Interviewer: The target is a DUF1636 domain-containing protein from Alphaproteobacteria: MAGRVAVCIGCEGGTALADALGTKMEVERAHCMNACARPVCLSVREEGKAAYLFGDVDPSLAGEVEVFLGLYDAAKKGIITDARALERLRFKLIGRIPA

The starting binder is a nanobody: QVQLVESGGGSVQAGGSLRLSCAASGNIDDFLDMGWFRQAPGKEREGVAALNLIFNFAYYADSVKGRFTVSLDNAKNTVYLQMNSLKPEDTALYYCAARYSGESPDWTRPSAYDYWGQGTQVTVSA

Modelled complex:
């Protein structure tokens, strides 16, 4: 199974981010329910693993999202503690939700 | 319910060092950030340094970068702020704060923090 990336397209910039990510990975397009204080938001989740939510993400971070997805897929329970490879994306974390 | 208790404040001459501690009681597993704010008389509360507990990296205000270091002792549920090369401008009441997941990655917003300590005074004399 692989992690699923969802991008909020209900906020400004969301479609552009989803398009940029879509060249690298499968992207689910979703509407945020007022979670767009710092658009664009995206989530990465897989059943049985922790889920991650990022905000203030722009298309220039698409490569870092791809790196995160690789780490996430390799992580047994989705727990990632060494995020140095994520560059600026690590500073965009909003939260981690337990499995 | 989490309680945060600061210690380690005091008076020091410019150029000196202090180490602040923030002991957390209760479950800290779900926190996004734990860190330090400060407030000088007549000024707004400002972010000093914080530790992202999920990805284990530190944020610093530009004014303290290179002089202050934030760290965590997981076994003691305690966050530290090592303050070196102190300046009179660092004089303030220092607060420990912690936040859960939010709508913004901005670590510097006091309104985003869910728990606060009572503060410990740091005074740096010329």
């Amino acid at each position: 199974m692989a992690g699923r990336v969802a991008v909020c397209i209900g906020c400004e910039g969301g479609t552009a981010l989803a398009d940029a990510l879509g060249t690298k990975m499968e992207v689910e397009r979703a509407h945020c329910m007022n979670a767009c204080a710092r658009p664009v938001c995206l989530s990465v989740r897989e059943e049985g693993k922790a889920a991650y939510l990022f905000g203030d993400v722009d298309p220039s971070l698409a490569g870092e999202v791809e790196v995160f997805l690789g780490l996430y897929d390799a992580a047994k329970k989705g727990i990632i503690t060494d995020a140095r490879a994520l560059e600026r994306l690590r500073f965009k974390l909003i939260g981690r939700i337990p499995a | 319910q989490v309680q945060l208790v600061e210690s380690g404040g005091g008076s020091v001459q410019a150029g000196g060092s202090l180490r602040l501690s923030c002991a957390a009681s209760g479950n800290i597993d779900d926190f996004l950030d734990m860190g330090w704010f400060r407030q000088a008389p007549g000024k707004e509360r400002e972010g000093v340094a914080a530790l992202n507990l999920i990805f284990n990296f530190a944020y610093y205000a530009d004014s303290v970068k290179g002089r202050f270091t934030v760290s965590l002792d997981n076994a003691k549920n305690t966050v530290y702020l090592q303050m070196n090369s102190l300046k009179p401008e660092d004089t303030a009441l220092y607060y420990c704060a912690a936040r859960y997941s939010g709508e913004s990655p901005d670590w510097t917003r006091p309104s985003a923090y869910d728990y606060w300590g009572q503060g410990t005074q740091v005074t740096v004399s010329a």

Where do they meet?

Designer: The site spans the target's strand residues Tyr52, Phe54 and Ile94 to Arg96, helical Phe68, Leu86, Arg90 and Phe91, and loop residues including Ala37, Arg38, Ile80 and Leu93. Numbering is sequential along each chain, without an antibody scheme. Every structure and binding effect here is a computed prediction, not a measurement. Each variant is compared with the incumbent, the best design so far.

Interviewer: What does Glu103 to Gly do in the binder's CDR3?

Designer: Glu103 only grazes the target's Ala37, Arg38 and Ile94. Predicted binding is essentially unchanged, and the incumbent stays. Glycine still brushes Ile94, while binder Pro105 loses its packing against Arg38. In this starting pose, the glutamate seems to contribute little.

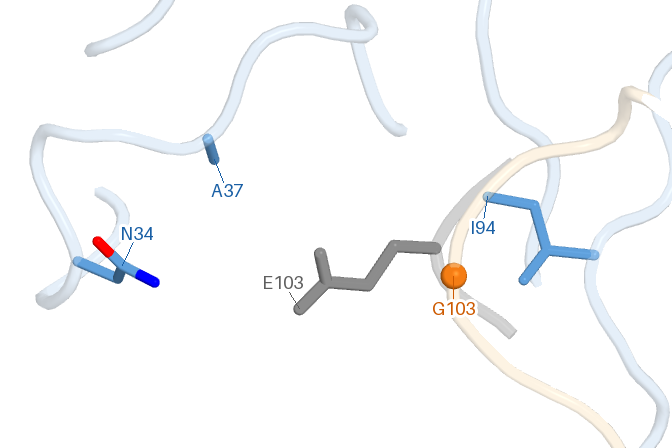
Glu103 to Gly near Ala37 and Ile94, with the old side chain gray, the new orange and target residues blue. These views use one predicted model apiece and draw its polar contacts as dashes; some don't hold up in repeat predictions, and the text doesn't count them.

Interviewer: What about Phe55 to Ser, Asn56 to Met and Phe57 to Trp in CDR2?

Designer: Phe55 nestles among the target's Tyr52, Phe54, Phe68, Ile80, Ala83, Leu86, Arg90 and Leu93. Asn56 hydrogen-bonds to Thr81's backbone, and Phe57 rests on Arg90 and Phe91. The variant ranks far lower, with no reliable pose. Putting a small polar residue in that largely hydrophobic pocket is a plausible cause, but the mutations aren't separated.

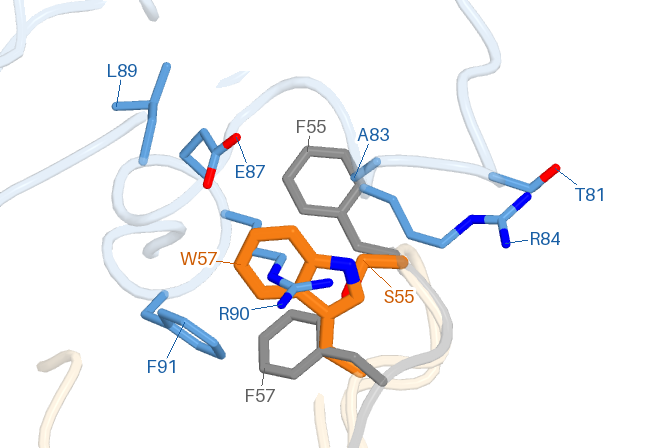
Phe57 to Trp and Phe55 to Ser, overlaid on the earlier pose near target Ala83, Arg90 and Phe91.

Interviewer: And the binder's Ile54 to Met?

Designer: Ile54, in CDR2, packs against the target's Leu93 and Arg96. Computed binding goes down sharply, and the complex cannot be modelled confidently. Methionine is also hydrophobic, so isoleucine's compact, branched shape may be what matters.

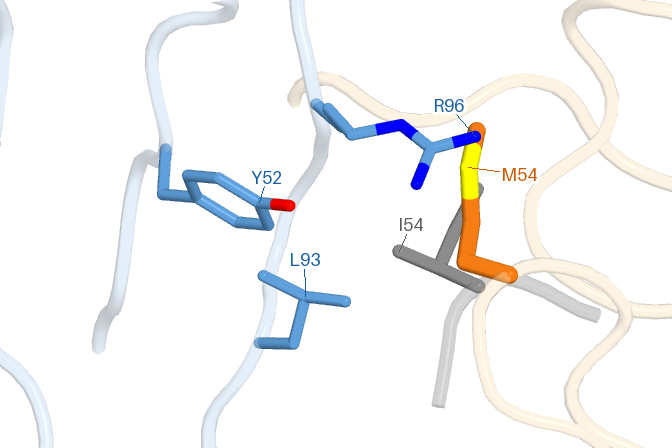
Ile54 to Met, overlaid on the earlier pose beside target Tyr52, Leu93 and Arg96.

Interviewer: How does Ile54 to Tyr compare?

Designer: It replaces the same contacts with Leu93 and Arg96. Predicted affinity decreases greatly, again without a trustworthy pose. A bulky ring may fit no better than a flexible chain.

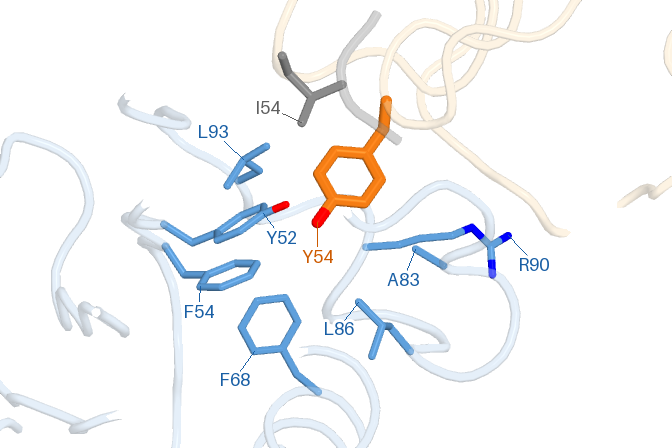
Ile54 to Tyr, with target residues including Tyr52, Phe54 and Leu93.

Interviewer: Take Asp30 to Asn, Tyr59 to Phe and Ser104 to Tyr together.

Designer: Each old residue touches the target lightly: CDR1's Asp30 at Pro98, Tyr59 at Phe91, and Ser104 at Arg38 and Ile94. Predicted binding is much stronger, making this the incumbent. Asn30 hydrogen-bonds to Arg96 and packs against Pro98, while Phe59 and Tyr104 make no lasting contact. Binder Gly102 gains a backbone hydrogen bond to Arg38, and Pro105 loses contact with Lys92. The neutral amide may sit more comfortably at the interface than a carboxylate, but no single mutation can take the credit.

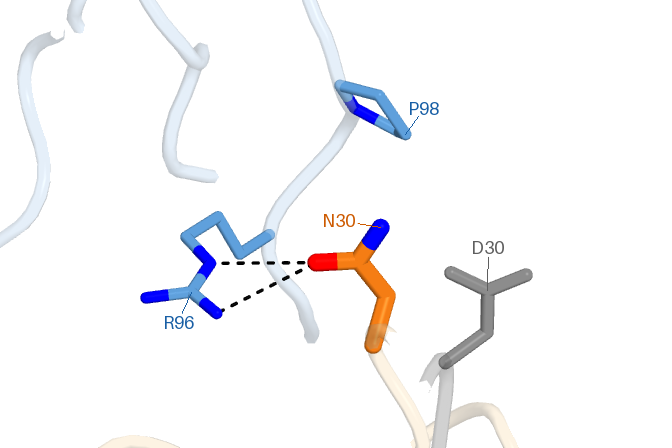
Asp30 to Asn beside target Arg96 and Pro98.

Interviewer: What happens with Tyr100 to Leu?

Designer: This CDR3 tyrosine just brushes the target's Ile94. The variant ranks higher and becomes the incumbent. Leu100 has no persistent target contact, so direct contacts don't explain the gain. It may help by changing how the loop sits.

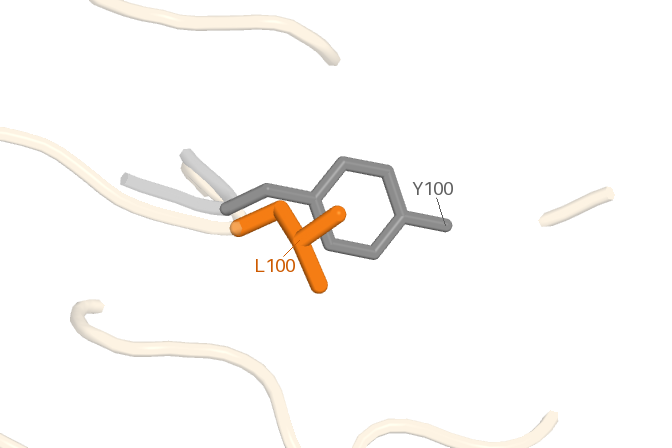
Tyr100 to Leu, with no target residue close enough to draw.

Interviewer: Consider Asp29 to Met, Asn56 to Ser and Gly102 to Arg.

Designer: In the incumbent, Asp29's backbone hydrogen-bonds to the target's Arg96, Asn56 skims Thr81, and Gly102 forms a backbone-to-backbone hydrogen bond with Ile94. Computed binding goes down a long way, so the incumbent stands. Met29 only grazes Arg96, and Ser56 loses steady contact. Arg102 keeps the Ile94 bond, bonds to Arg38 through its own backbone, and reaches Phe91's backbone. Those bonds don't rescue the combination. Losing the Arg96 bond or adding positive charge near Arg38 could contribute.

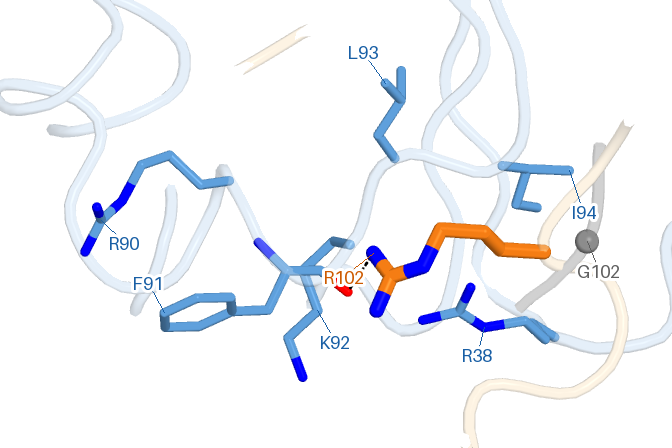
Gly102 to Arg, with target residues including Arg38, Phe91 and Ile94.

Interviewer: What about Phe57 to Ala alone?

Designer: The binder's ring lies against the target's Arg90 and Phe91. The variant ranks far below the incumbent. Ala57 still touches both, and binder Phe59 now packs on Phe91. A methyl group probably cannot replace the broad surface a ring offers, even with the same neighbors.

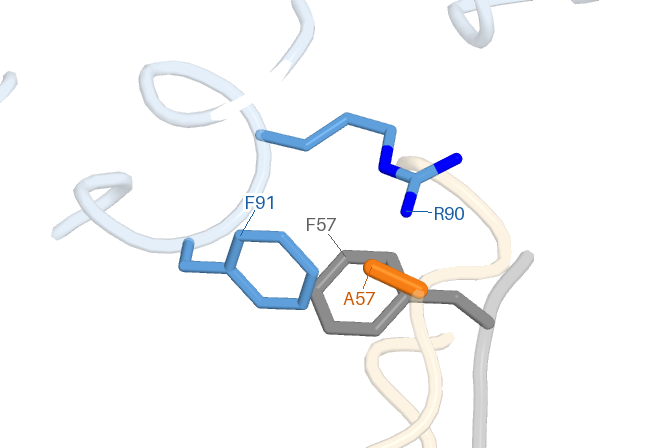
Phe57 to Ala beside target Arg90 and Phe91.

Interviewer: And Asp29 to Glu, Leu32 to Phe and Phe55 to Leu?

Designer: Asp29 has its backbone bond to the target's Arg96, Leu32 packs on Leu93 and Ile94, and Phe55 occupies the pocket. Predicted binding is much weaker, and nothing carries forward. Glu29 loses steady contact, Phe32 additionally reaches Gly95, and binder Phe59 meets Phe91. Leu55 retains Ile80, Ala83, Arg90 and Leu93 but misses the target's Tyr52, Phe54 and Leu86. An underfilled pocket is a likely contributor, though the other mutations may matter too.

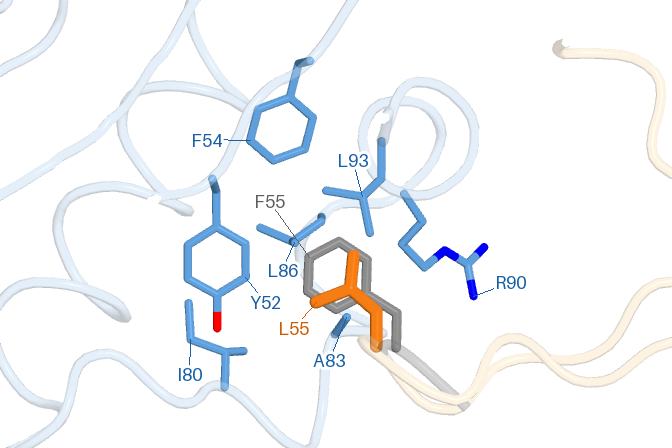
Phe55 to Leu among target residues including Tyr52, Phe54, Ile80 and Leu86.

Interviewer: How do Phe55 to Tyr, Ser101 to Gly and Pro105 to Tyr fare?

Designer: Phe55 sits in the pocket, while CDR3's Ser101 and Pro105 lean on the target's Ile94 and Arg38, respectively. Predicted affinity decreases steeply, and no dependable pose emerges. The added hydroxyl at 55 might be hard to bury, or gaining glycine and losing proline might loosen CDR3. This variant cannot distinguish those explanations.

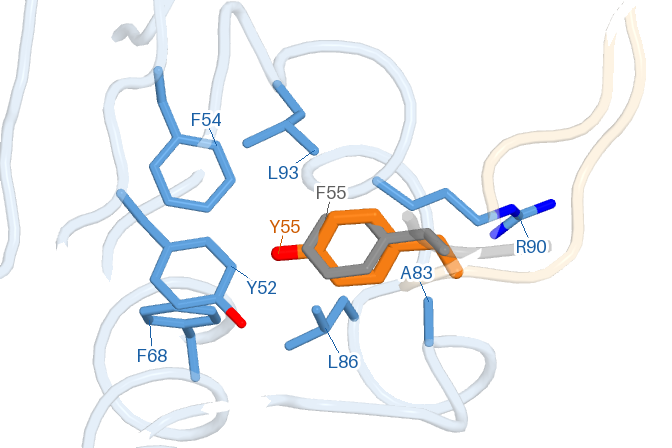
Phe55 to Tyr, with target residues including Tyr52, Phe54, Phe68 and Leu86.

Interviewer: Now take the binder's Asn52 to Asp, Glu103 to Ala and Tyr104 to Ser.

Designer: Asn52 grazes the target's Leu93, and in this incumbent Tyr104 packs on Phe91. Glu103 is now well engaged: it forms a salt bridge with Arg38, hydrogen-bonds to the backbones of Ala37 and Arg38, and packs against both and Ile94. The combination ranks much lower. Asp52 has no stable contact, Ala103 only skims its former partners, and Ser104 brushes Arg38. Losing the glutamate's polar network probably accounts for part of the drop.

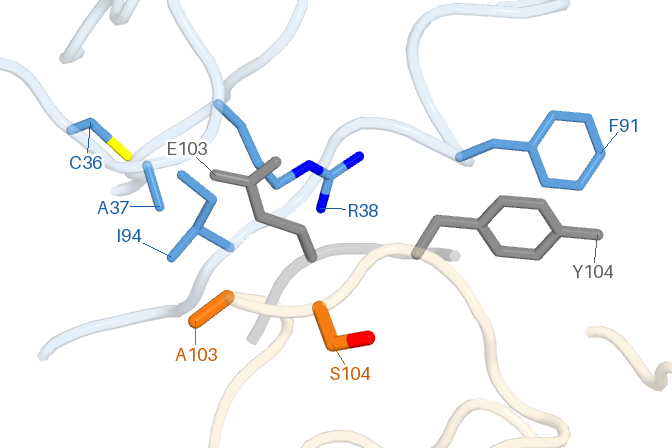
Glu103 to Ala and Tyr104 to Ser near target Ala37, Arg38, Phe91 and Ile94.

Interviewer: What does Glu103 to Ser do by itself?

Designer: It replaces the side chain holding the target's Ala37, Arg38 and Ile94. Computed binding goes down, and the incumbent remains. Ser103 keeps only packing against Arg38, presumably lacking the reach and charge for the rest. Glycine was tolerated here when the glutamate hardly touched the target, so a residue's value seems to depend on the surrounding design.

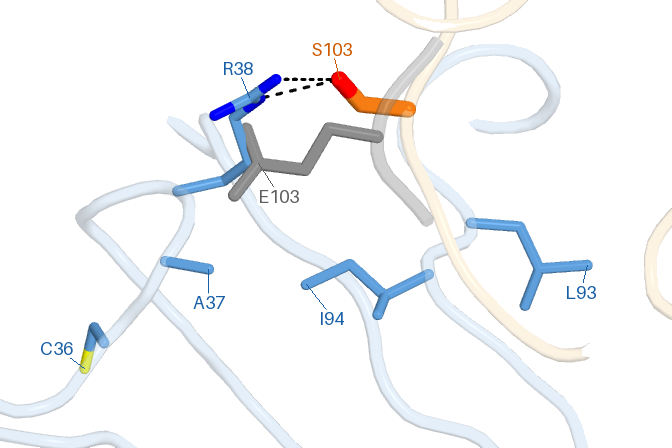
Glu103 to Ser near target Ala37, Arg38 and Ile94.

Interviewer: And Phe55 to Tyr alone?

Designer: Phe55 contacts the target's Tyr52, Phe54, Ile80, Ala83, Leu86, Arg90 and Leu93. With just an added hydroxyl, predicted binding is far weaker and the pose is uncertain. The pocket may lack room or a hydrogen-bonding partner for that group. This mutation could by itself explain the earlier combination's drop.

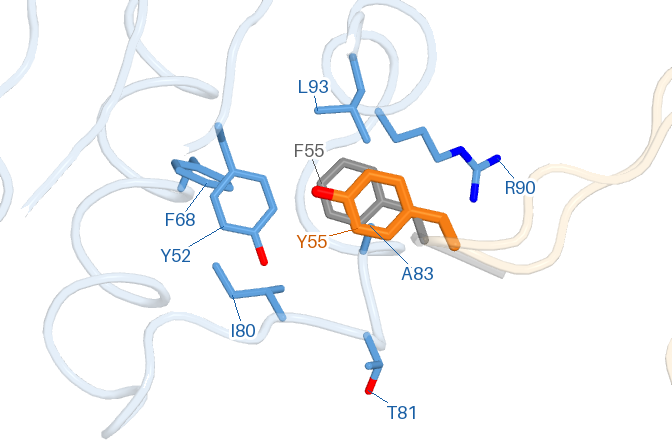
Phe55 to Tyr, with target residues including Tyr52, Ile80, Ala83 and Leu93.

Interviewer: What about Leu32 to Phe, Asn56 to Gly and Pro105 to Ser?

Designer: Leu32 rests on the target's Leu93 and Ile94, Asn56 lightly touches Thr81, and Pro105 packs against Arg38. Predicted affinity decreases markedly, leaving no credible pose to inspect. Extra bulk at 32 or looser loops could be responsible. Both variants containing Phe32 rank far lower, but neither isolates it.

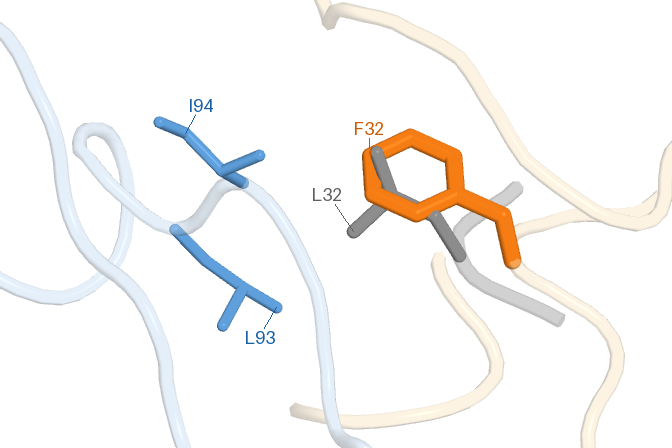
Leu32 to Phe beside target Leu93 and Ile94.

Interviewer: How about Tyr104 to Thr?

Designer: The binder's tyrosine packs against the target's Phe91. This variant ranks about level with the incumbent, which stays. Thr104 makes no steady contact, suggesting that the ring's packing is dispensable here.

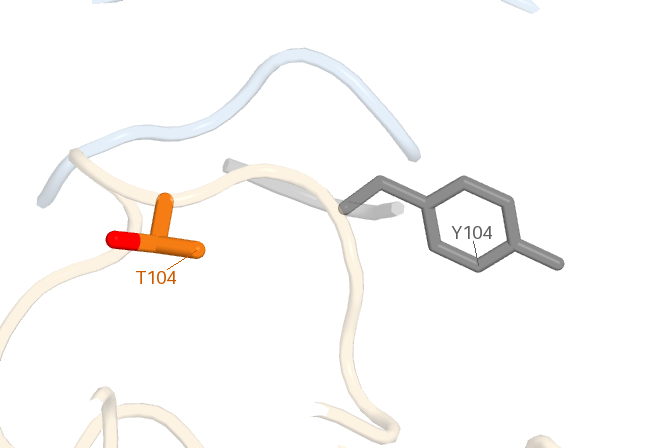
Tyr104 to Thr, with the old binder overlaid on the new pose and no target residue close enough to draw.

Interviewer: What does Phe55 to Val do?

Designer: It replaces the ring seated among the target's Tyr52, Phe54, Leu86 and their neighbors. Computed binding goes down heavily, with no convincing pose. Valine is hydrophobic but probably too short to fill the pocket, consistent with the contacts leucine loses.

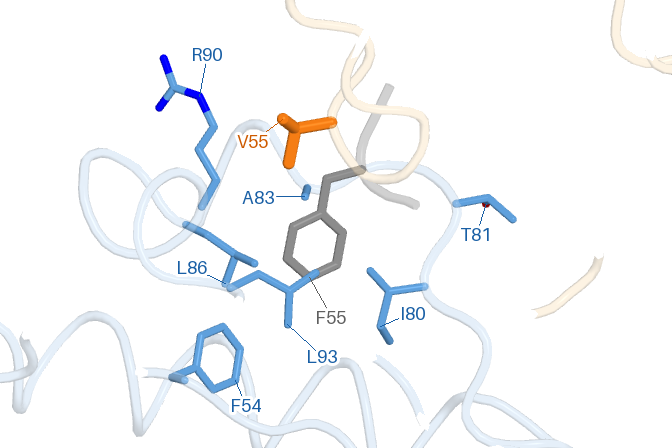
Phe55 to Val among target residues including Phe54, Ile80, Leu86 and Leu93.

Interviewer: And Ile54 to Lys?

Designer: Ile54 still packs against the target's Leu93 and Arg96. The variant ranks far lower and cannot be placed reliably. Positive charge near Arg96 may hurt, but uncharged methionine and tyrosine also fare poorly, so losing isoleucine's shape is the likelier common cause.

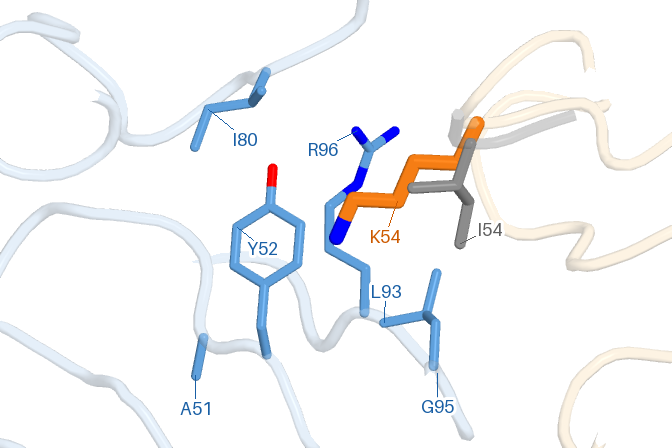
Ile54 to Lys, overlaid on the earlier pose near target Tyr52, Leu93 and Arg96.

Interviewer: Which design is best overall?

Designer: The incumbent carrying Asp30 to Asn, Tyr59 to Phe, Tyr100 to Leu and Ser104 to Tyr. It ranks far higher than the start, with moderate confidence in its predicted interface. Its sequence is: QVQLVESGGGSVQAGGSLRLSCAASGNIDNFLDMGWFRQAPGKEREGVAALNLIFNFAFYADSVKGRFTVSLDNAKNTVYLQMNSLKPEDTALYYCAARLSGEYPDWTRPSAYDYWGQGTQVTVSA

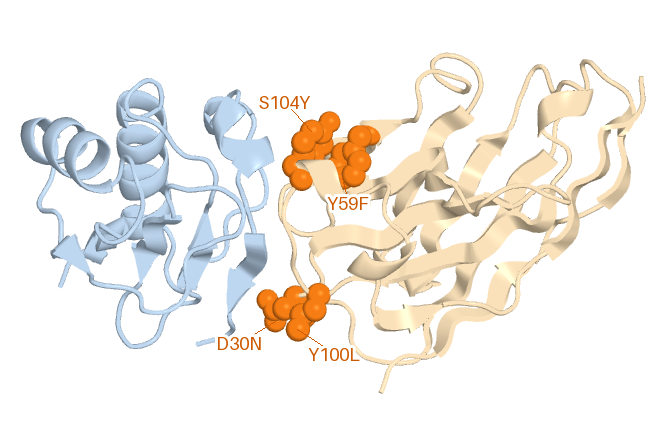
The final complex, with the target pale blue, the binder pale orange and side chains differing from the start as orange spheres.

Interviewer: What does this target want from a binder?

Designer: The predictions favor a closely fitted hydrophobic CDR2: branched Ile54 against the target's Leu93 and Arg96, Phe55 in the pocket, and an aromatic ring at 57 against Arg90 and Phe91. In CDR3, they favor Glu103's negative charge paired with Arg38, alongside Gly102's backbone bond to Ile94. Leucine is preferred to tyrosine at 100, while 104 tolerates threonine. In CDR1, the best design holds Arg96 through Asp29 and Asn30 and packs Leu32 against Leu93 and Ile94, though none is varied alone.

They argue against reshaping Ile54, shrinking Phe55 or giving it a hydroxyl, trimming Phe57 to alanine, and shortening Glu103 once its salt bridge has formed.